# A minibinder for the β-sheet face of proteasome assembly chaperone 3

The surface covered by this binder is mostly β-strand, with hydrophobic side chains lying among polar residues and bordering loops. It belongs to proteasome assembly chaperone 3 from Ditrysia. The binder is a helical miniprotein of 68 residues.

Target sequence: MELLDVMKNLTIKNVANESNQNFFKSIAADIDDVPTEIVYADYSDKIMLIISQYQKIGSLLMIQKEQVHSPLGSNDIYTTKVIFGASGEEQQVAARHLAEAIDICKPLCIFINLKSYDIETVKACKDIILDLKKEEK

Starting binder sequence: NPPPTPEEAEKNAILMDIVEEWAPLLAAAGKPEPMAVRYARRLIRETREAGKYAAADRMQQILDEHLN

A model of the two together, with the target as the first chain:
């Protein structure tokens, strides 16, 4: 009991509301004490991801993974495109990090609005998204 | 109104493709103010504020068809 109370400073709190409707999953949690809504939708030709604080959708980004083959071997390159919204470097870095962590095999379309794009916040989003991904069949 | 540049046209096409995928999300919602309807309304507002009127209008049409 008391050790769990000491762990209250964990980034992710008050996890609630999962939706398991075939092609999308959603969850609400407090990240950095900010109510955060995350939607993960796995379409046949793309992944749609919504990460929203303050009830704003924010920027829309598209990340694609390409395999580049060379004499030295193959490696993955992630290209990032801002479709609309604020296009700061921090949003693009966060989106690429999430695409890499998810190990996308098709384009990722991400709506993202966070209070902070520091590593702890992005890592918290990643952990939630990976948990949502694991619960699909 | 002047036609979009090739770059704008490409970004608009990507946005329209994403908008068309919104219909299954709305169909799953089924109720006033479900999560998907809330996101659609926010997206319509922000898309229109960004000047992407065709995408916002299409998304509004999809939302209206779902709610009727």
């Amino acid at each position: 009991m008391e050790l769990l109370d000491v762990m209250k400073n964990l980034t992710i709190k008050n996890v609630a509301n999962e939706s398991n409707q075939n092609f999308f999953k959603s969850i609400a949690a407090d990240i950095d004490d900010v109510p955060t809504e995350i939607v993960y939708a796995d379409y046949s030709d793309k992944i749609m991801l919504i990460i929203s604080q303050y009830q704003k959708i924010g920027s829309l980004l598209m990340i694609q993974k390409e395999q580049v083959h060379s004499p030295l071997g193959s490696n993955d390159i992630y290209t990032t495109k801002v479709i609309f919204g604020a296009s700061g470097e921090e949003q693009q870095v966060a989106a690429r990090h999430l695409a890499e962590a998810i190990d996308i095999c098709k384009p990722l379309c991400i709506f993202i609005n966070l209070k902070s794009y520091d590593i702890e916040t992005v890592k918290a989003c990643k952990d939630i998204i990976l948990d949502l991904k694991k619960e699909e069949k | 109104n002047p036609p979009p540049t090739p770059e704008e046209a490409e970004k608009n096409a990507i946005l329209m493709d994403i908008v068309e995928e919104w219909a299954p999300l709305l169909a799953a919602a089924g109720k006033p103010e479900p999560m998907a309807v809330r996101y659609a309304r926010r997206l319509i507002r922000e898309t229109r504020e960004a000047g992407k009127y065709a995408a916002a209008d299409r998304m509004q049409q999809i939302l209206d068809e779902h709610l009727n």

All structures here are computed rather than measured, as is every verdict on whether an edit strengthens, weakens or preserves binding. Edits always refer to the binder, and each design is built from and compared with the current lead, initially the starting sequence.

## 1. Tyr39Gly and Glu46Tyr

Both edits fall in helix 2. The starting binder cannot be placed reliably on the target, so the old residues have no assignable contacts. Predicted binding is reduced, and the start remains the current lead. This design also lacks a reliable pose, leaving the loss unexplained.

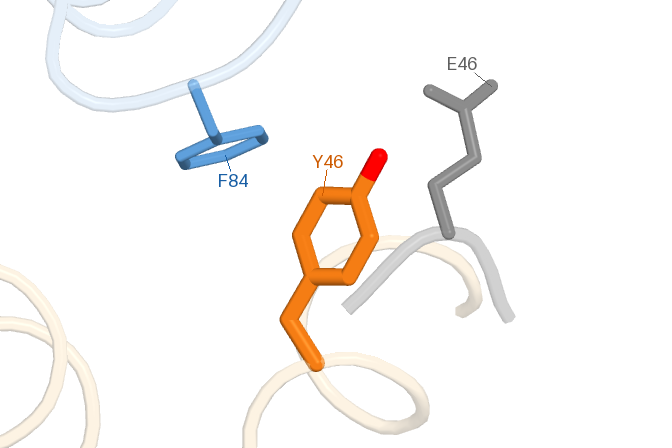
Glu46Tyr near target Phe84, with the old binder overlaid on the new pose, the old side chain in gray, the new one in orange and the target in blue. Throughout, dashed lines are the polar contacts of just the one model drawn; only those that persist from model to model count as bonds in the text.

## 2. Ala29Asn and Ala36Ile

Ala29 lies in a loop and Ala36 in helix 2, neither with a known partner. Predicted binding is greatly improved, and this design becomes the current lead. The binder now has a defined pose, in which Ile36 rests against target Phe24 while Asn29 makes no lasting contact. The larger hydrophobic side chain plausibly supplies an anchor, although the paired edits cannot be credited separately.

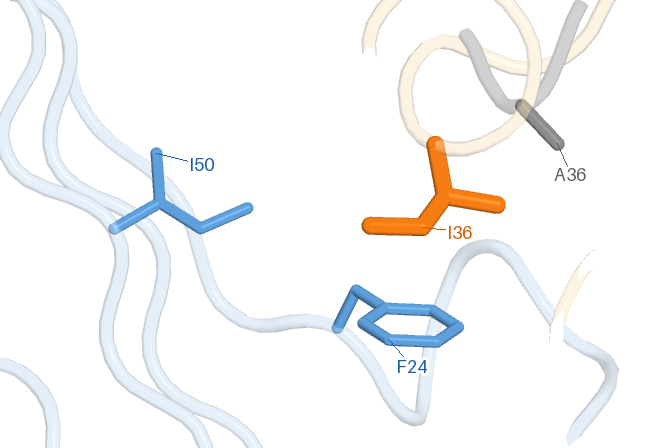
Ala36Ile with target Phe24 and Ile50, the old binder overlaid on the new pose.

## 3. Glu20Asp

Glu20, in helix 1, only grazes target Leu3 and Met7. The design is predicted to bind more tightly, and the edit is carried forward. Asp20 has no stable target contact, but the pose shifts. Binder Lys11 reaches target Val82, binder Ile18 meets target Cys109, and the hydrogen bond to target Tyr43 passes from binder Trp22 to the Glu21 backbone. Binder Met35 leaves target Phe24 and Val39. The benefit therefore appears indirect.

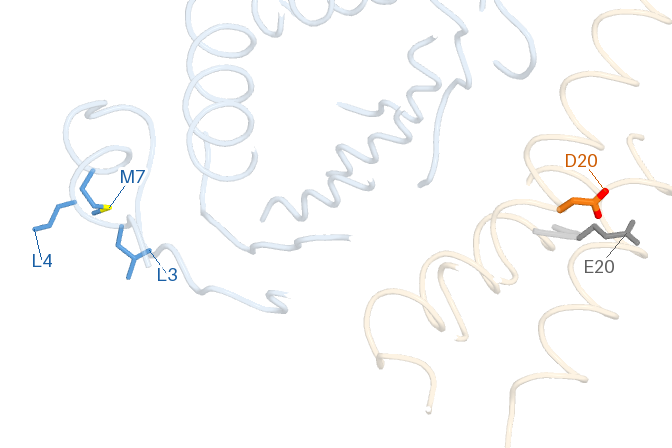
Glu20Asp with target Leu3, Leu4 and Met7.

## 4. Glu21Asp

Glu21, in helix 1, lies against target Tyr43 and forms a salt bridge with target Lys46, close to the like charge of target Asp45. Predicted binding is essentially unchanged, so the current lead stands. Aspartate reproduces these interactions and the backbone hydrogen bond, suggesting that side-chain length matters little here.

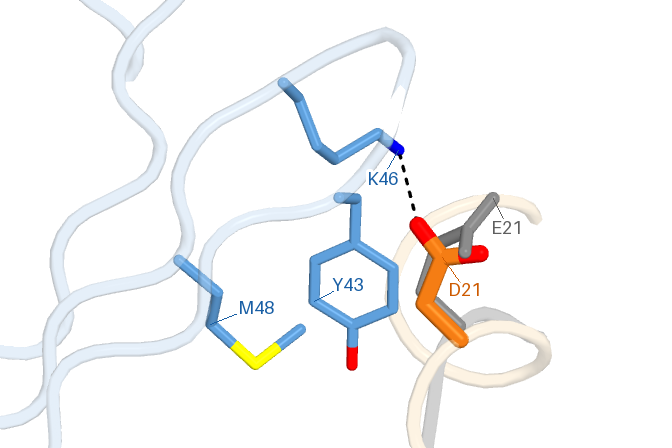
Glu21Asp with target Tyr43, Lys46 and Met48.

## 5. Glu33Asp

The loop residue Glu33 leans on target Phe24. Shortening it is predicted to be tolerated, without a gain that would displace the current lead. Asp33 retains both the charge and the contact with the ring.

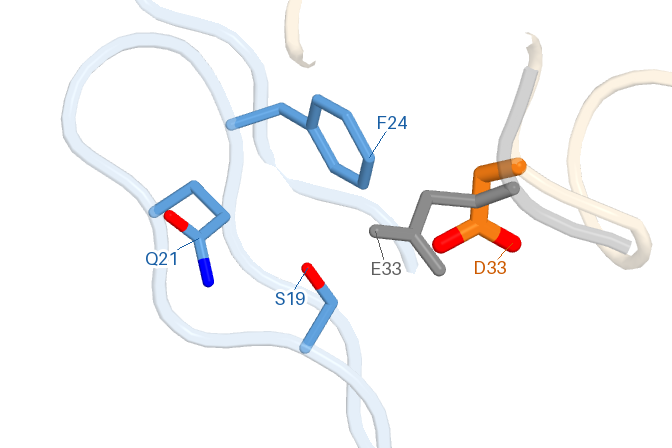
Glu33Asp with target Ser19, Gln21 and Phe24.

## 6. Glu21Ala

This edit removes the carboxylate that pairs with target Lys46. The calculation shows no clear preference, and Glu21 stays. Ala21 still touches target Tyr43 and hydrogen-bonds to it through the backbone. The salt bridge may be worth little because repulsion from target Asp45 offsets it.

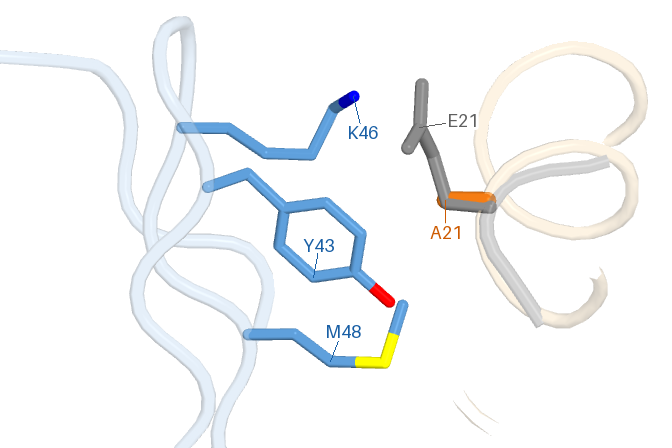
Glu21Ala with target Tyr43, Lys46 and Met48.

## 7. Pro24Met and Tyr39Phe

Pro24, in helix 1, contacts target Phe23 and Tyr43. Binder Tyr39 hydrogen-bonds to the side chain and backbone of target Glu37 and lies against target Ile50, Ser52 and Ile57. The pair of edits is disfavored by the calculation and dropped. Met24 keeps the proline's partners, while Phe39 adds target Val39 but loses the hydrogen bonds. Leaving a ring beside Glu37 without its hydroxyl may be costly, though Met24 could also be responsible.

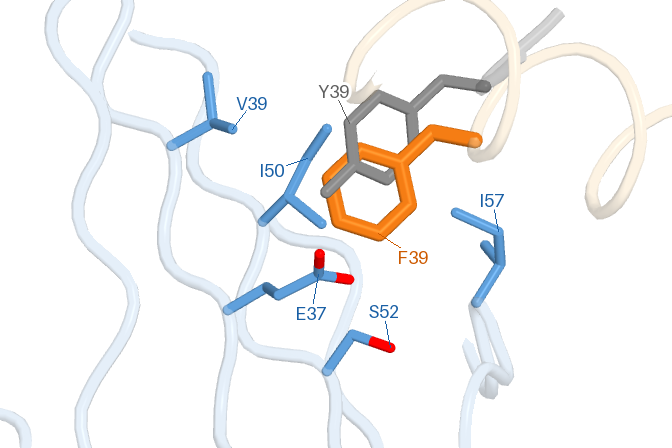
Tyr39Phe with target Glu37, Val39, Ile50, Ser52 and Ile57.

## 8. Tyr39Leu

The tyrosine spanning target Glu37, Ile50, Ser52 and Ile57 gives way to a smaller aliphatic residue. This is predicted to be advantageous, and the design becomes the current lead. Leu39 touches only target Ile50 and Ile57. Binder Ile18, Trp22 and Met35 gain contacts with target Lys46, Ile57 and Ile27, respectively, while binder Arg42 loses a hydrogen bond to the target Gln55 backbone. Leucine probably lets both helices settle against the sheet, outweighing the lost polar interactions.

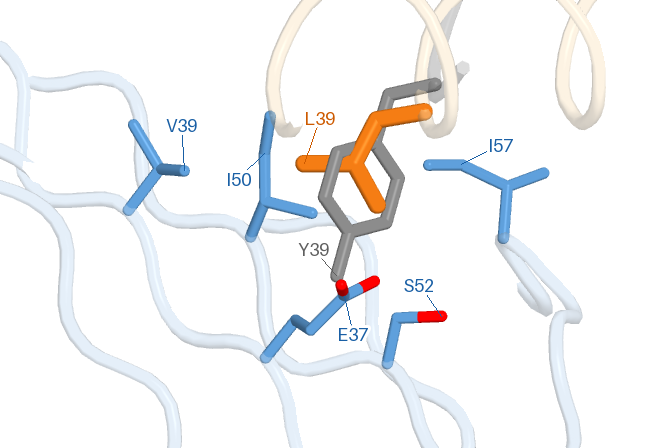
Tyr39Leu with target Glu37, Val39, Ile50, Ser52 and Ile57.

## 9. Glu46Leu

Glu46 sits against target Lys56 and Ile57 and hydrogen-bonds to the backbone of target Ile57 and Gly58. Predicted binding is sharply reduced, and glutamate is retained. Leu46 contacts target Phe84 in a shifted pose. Despite some new packing elsewhere, binder Lys11 loses target Val82, and binder Ile18 loses target Lys46 and Phe111. The carboxylate likely positions the binder by accepting hydrogen bonds from the loop's amides, which a leucine side chain cannot do.

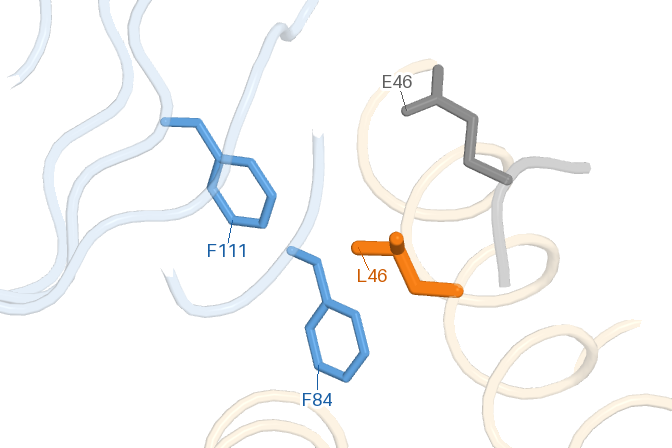
Glu46Leu with target Phe84 and Phe111, the old binder overlaid on the new pose.

## 10. Lys52Glu

Lys52, in a binder loop, rests on target Phe84. Reversing its charge leaves predicted binding about the same, and the edit is not kept. Glu52 touches the same ring, so the sign of the charge seems unimportant. Binder Ile14 and Leu15 also reach target Met62 and Phe84, respectively, with no evident benefit.

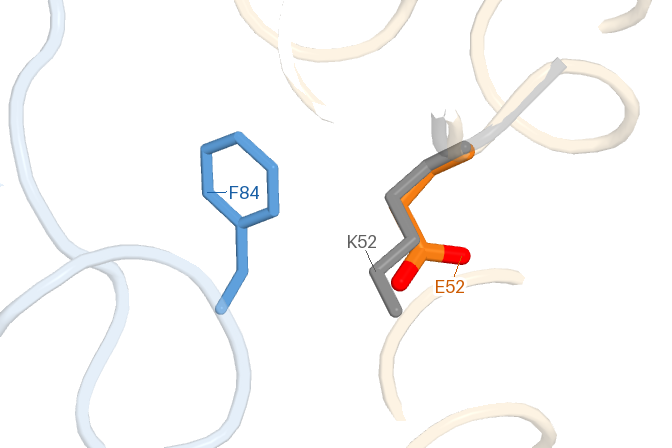
Lys52Glu with target Phe84.

## 11. Ile14Gln

Ile14, in helix 1, contacts target Ile83. Glutamine is predicted to be tolerated but does not displace the current lead. It keeps that contact and adds a hydrogen bond to target Lys81, a gain perhaps cancelled by packing lost elsewhere against target Lys46 and Met48.

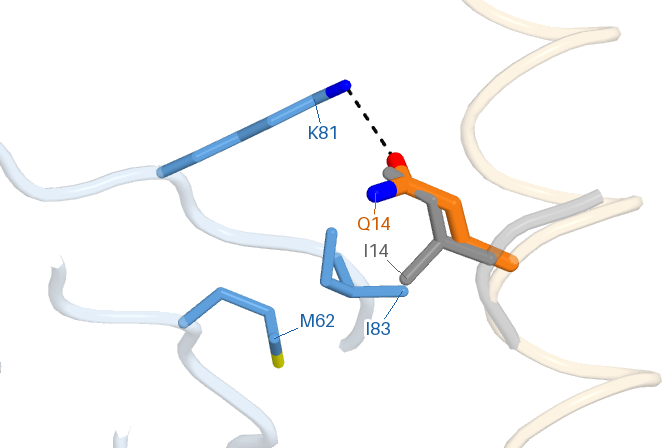
Ile14Gln with target Met62, Lys81 and Ile83.

## 12. Glu46Trp

A large aromatic residue replaces the glutamate bonded to the backbone of target Ile57 and Gly58. The design is predicted to bind more weakly and is set aside. Trp46 hydrogen-bonds to the Ile57 backbone and spreads over target Gly58, Ser59, Phe84 and Phe111. However, the bond to Gly58 is gone, and binder Trp22 and Leu39 lose touch with target Ile57. Added bulk apparently cannot replace the carboxylate's fit to this loop.

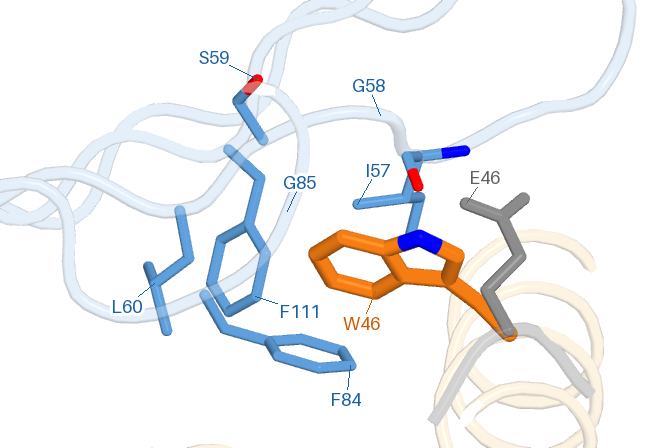
Glu46Trp with target Ile57, Gly58, Ser59, Phe84 and Phe111.

## 13. Glu10Trp

Glu10, early in helix 1, forms a salt bridge with target Lys81. The calculation rates the edit as neutral, and Glu10 remains. Trp10 lies across target Met62, Lys81 and Ile83, in what seems an even trade of charge pairing for nonpolar contact.

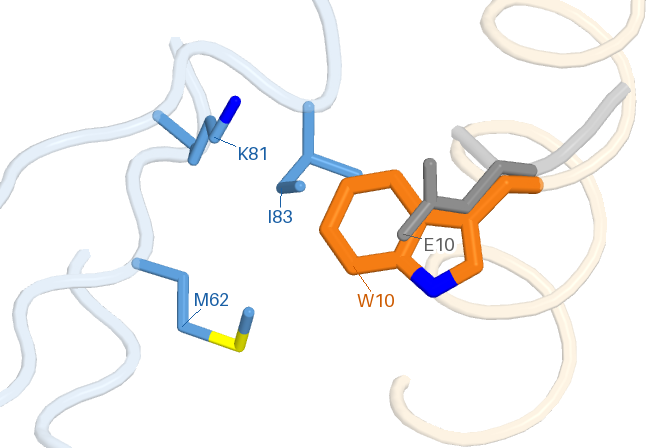
Glu10Trp with target Met62, Lys81 and Ile83.

## 14. Glu33Asn

The loop glutamate next to target Phe24 becomes a shorter, uncharged amide. Predicted binding holds steady, and so does the current lead. Asn33 merely brushes target Ser19, Phe24 and Ser26, and binder Asn29 loses the contact it has by now made with target Gln21. These loop contacts appear dispensable.

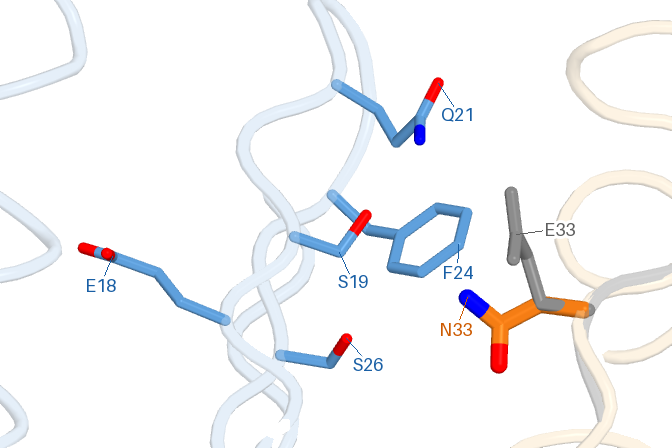
Glu33Asn with target Ser19, Gln21, Phe24 and Ser26.

## 15. Glu21Ile and Leu39Ser

Glu21 contacts target Tyr43 and Lys46, while Leu39 sits on target Ile50 and Ile57. Together the edits are predicted to be severely damaging, and neither is kept. No dependable pose remains from which to read contacts. A small polar serine would cover the two isoleucines poorly, which is a plausible cause, although this design alone cannot separate the edits.

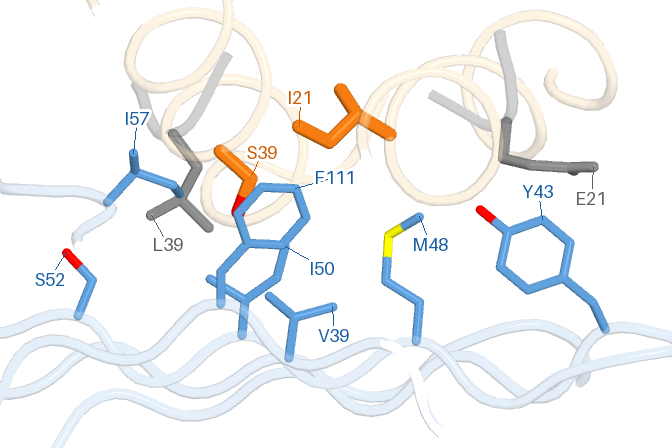
Glu21Ile and Leu39Ser overlaid on the earlier design's pose, with target residues including Tyr43, Met48, Ile50 and Ile57.

## 16. Glu21Ile and Leu39Tyr

Isoleucine again replaces the partner of target Lys46, and the leucine on target Ile50 and Ile57 reverts to tyrosine. The calculation disfavors this design, leaving the current lead in place. Ile21 loses the salt bridge but keeps its backbone bond to target Tyr43 and reaches target Met48. Tyr39 hydrogen-bonds to target Glu37. Other packing appears, but the contacts that binder Ile18, Trp22 and Met35 gain in design 8 vanish, consistent with leucine fitting better. Since designs 15 and 16 differ only at position 39, serine there is predicted to be more harmful than tyrosine.

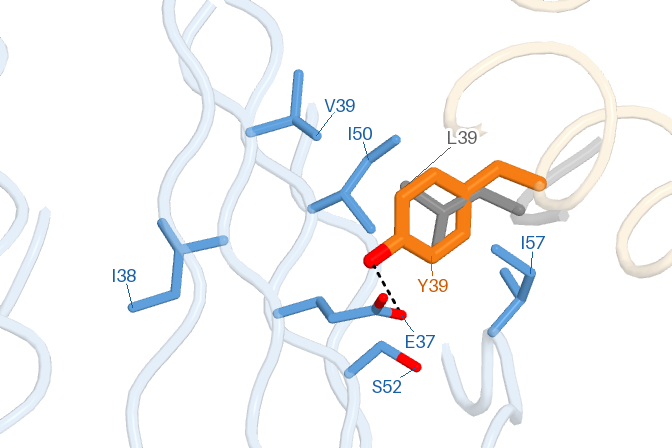
Leu39Tyr with target Glu37, Val39, Ile50, Ser52 and Ile57.

## 17. Lys11Leu

Lys11, in helix 1, lies along target Val82 and Ile83 and hydrogen-bonds to the Val82 backbone. Predicted binding is effectively unchanged, and lysine stays. Leu11 gives up that bond and contacts target Lys81 and Ile83, suggesting that nonpolar contact suffices along this strand.

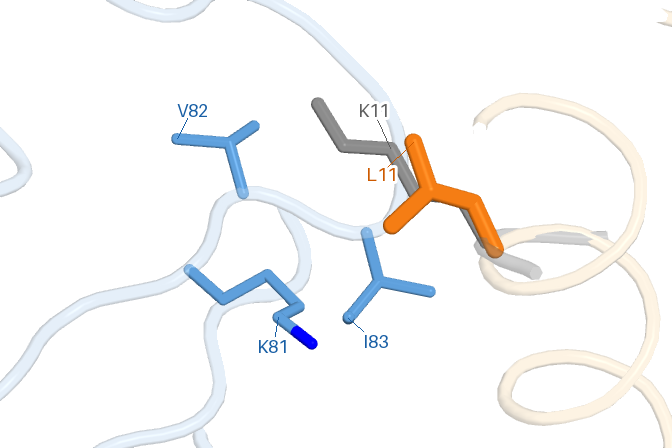
Lys11Leu with target Lys81, Val82 and Ile83.

## 18. Glu33Pro

Proline replaces the loop glutamate that touches target Phe24. The edit is predicted to be tolerated but is not carried forward. Pro33 only skims the ring, binder Asn29 leaves target Gln21, and binder Ile14 gains target Met62. As with aspartate and asparagine, little seems to depend on this side chain.

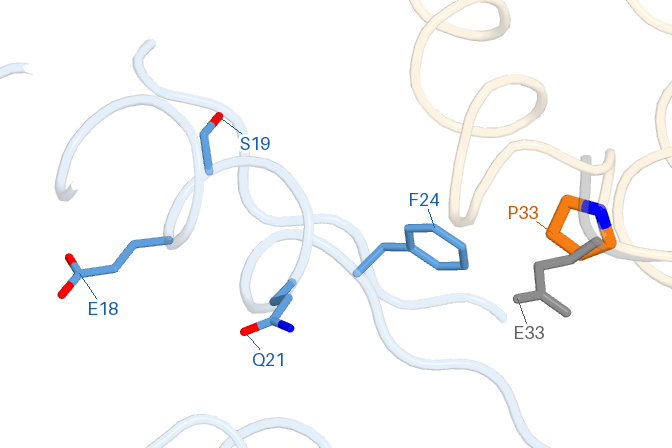
Glu33Pro with target Glu18, Ser19, Gln21 and Phe24.

## 19. Asn29Ser

In the current lead, the loop residue Asn29 rests against target Gln21. The calculation finds no real difference, so asparagine is retained. Ser29 makes only glancing contact with target Ser19 and Gln21. This hints that Ile36 matters more in design 2, although that edit is never tested alone.

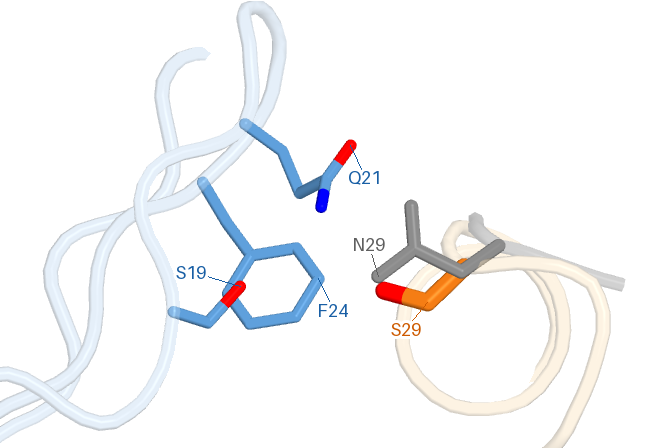
Asn29Ser with target Ser19, Gln21 and Phe24.

## The best design and what the target wants

The highest-ranked design is design 8, which carries Glu20Asp, Ala29Asn, Ala36Ile and Tyr39Leu and is predicted to bind far better than the start.

Final binder sequence: NPPPTPEEAEKNAILMDIVDEWAPLLAANGKPEPMIVRLARRLIRETREAGKYAAADRMQQILDEHLN

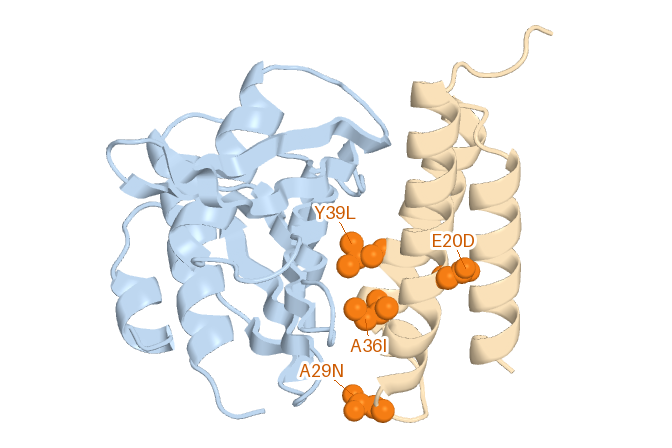
The whole final complex, with the target in pale blue, the binder in pale orange and side chains that differ from the start as orange spheres.

The predictions favor two helices that cover the hydrophobic sheet with well-fitted nonpolar side chains. Leucine is the preferred residue tested at binder position 39, over target Ile50 and Ile57, and Ile36 accompanies it against target Phe24 and Val39. Binder Ile18, Trp22 and Leu43 complete this modelled core around target Phe111, though none of them is varied.

Beside that core, the calculation favors glutamate at binder position 46, hydrogen-bonded to the backbone of target Ile57 and Gly58. Binder Arg38 and Arg42, also unvaried, form salt bridges with target Glu37. Aspartate is preferred to glutamate at binder position 20, apparently through its effect on the pose.

Binder positions 10, 11, 14, 21, 29, 33 and 52 accept the single edits tried with no clear predicted gain or loss. The predictions argue against a small polar residue or an aromatic ring at position 39, and against trading the hydrogen bonds of Glu46 for hydrophobic bulk.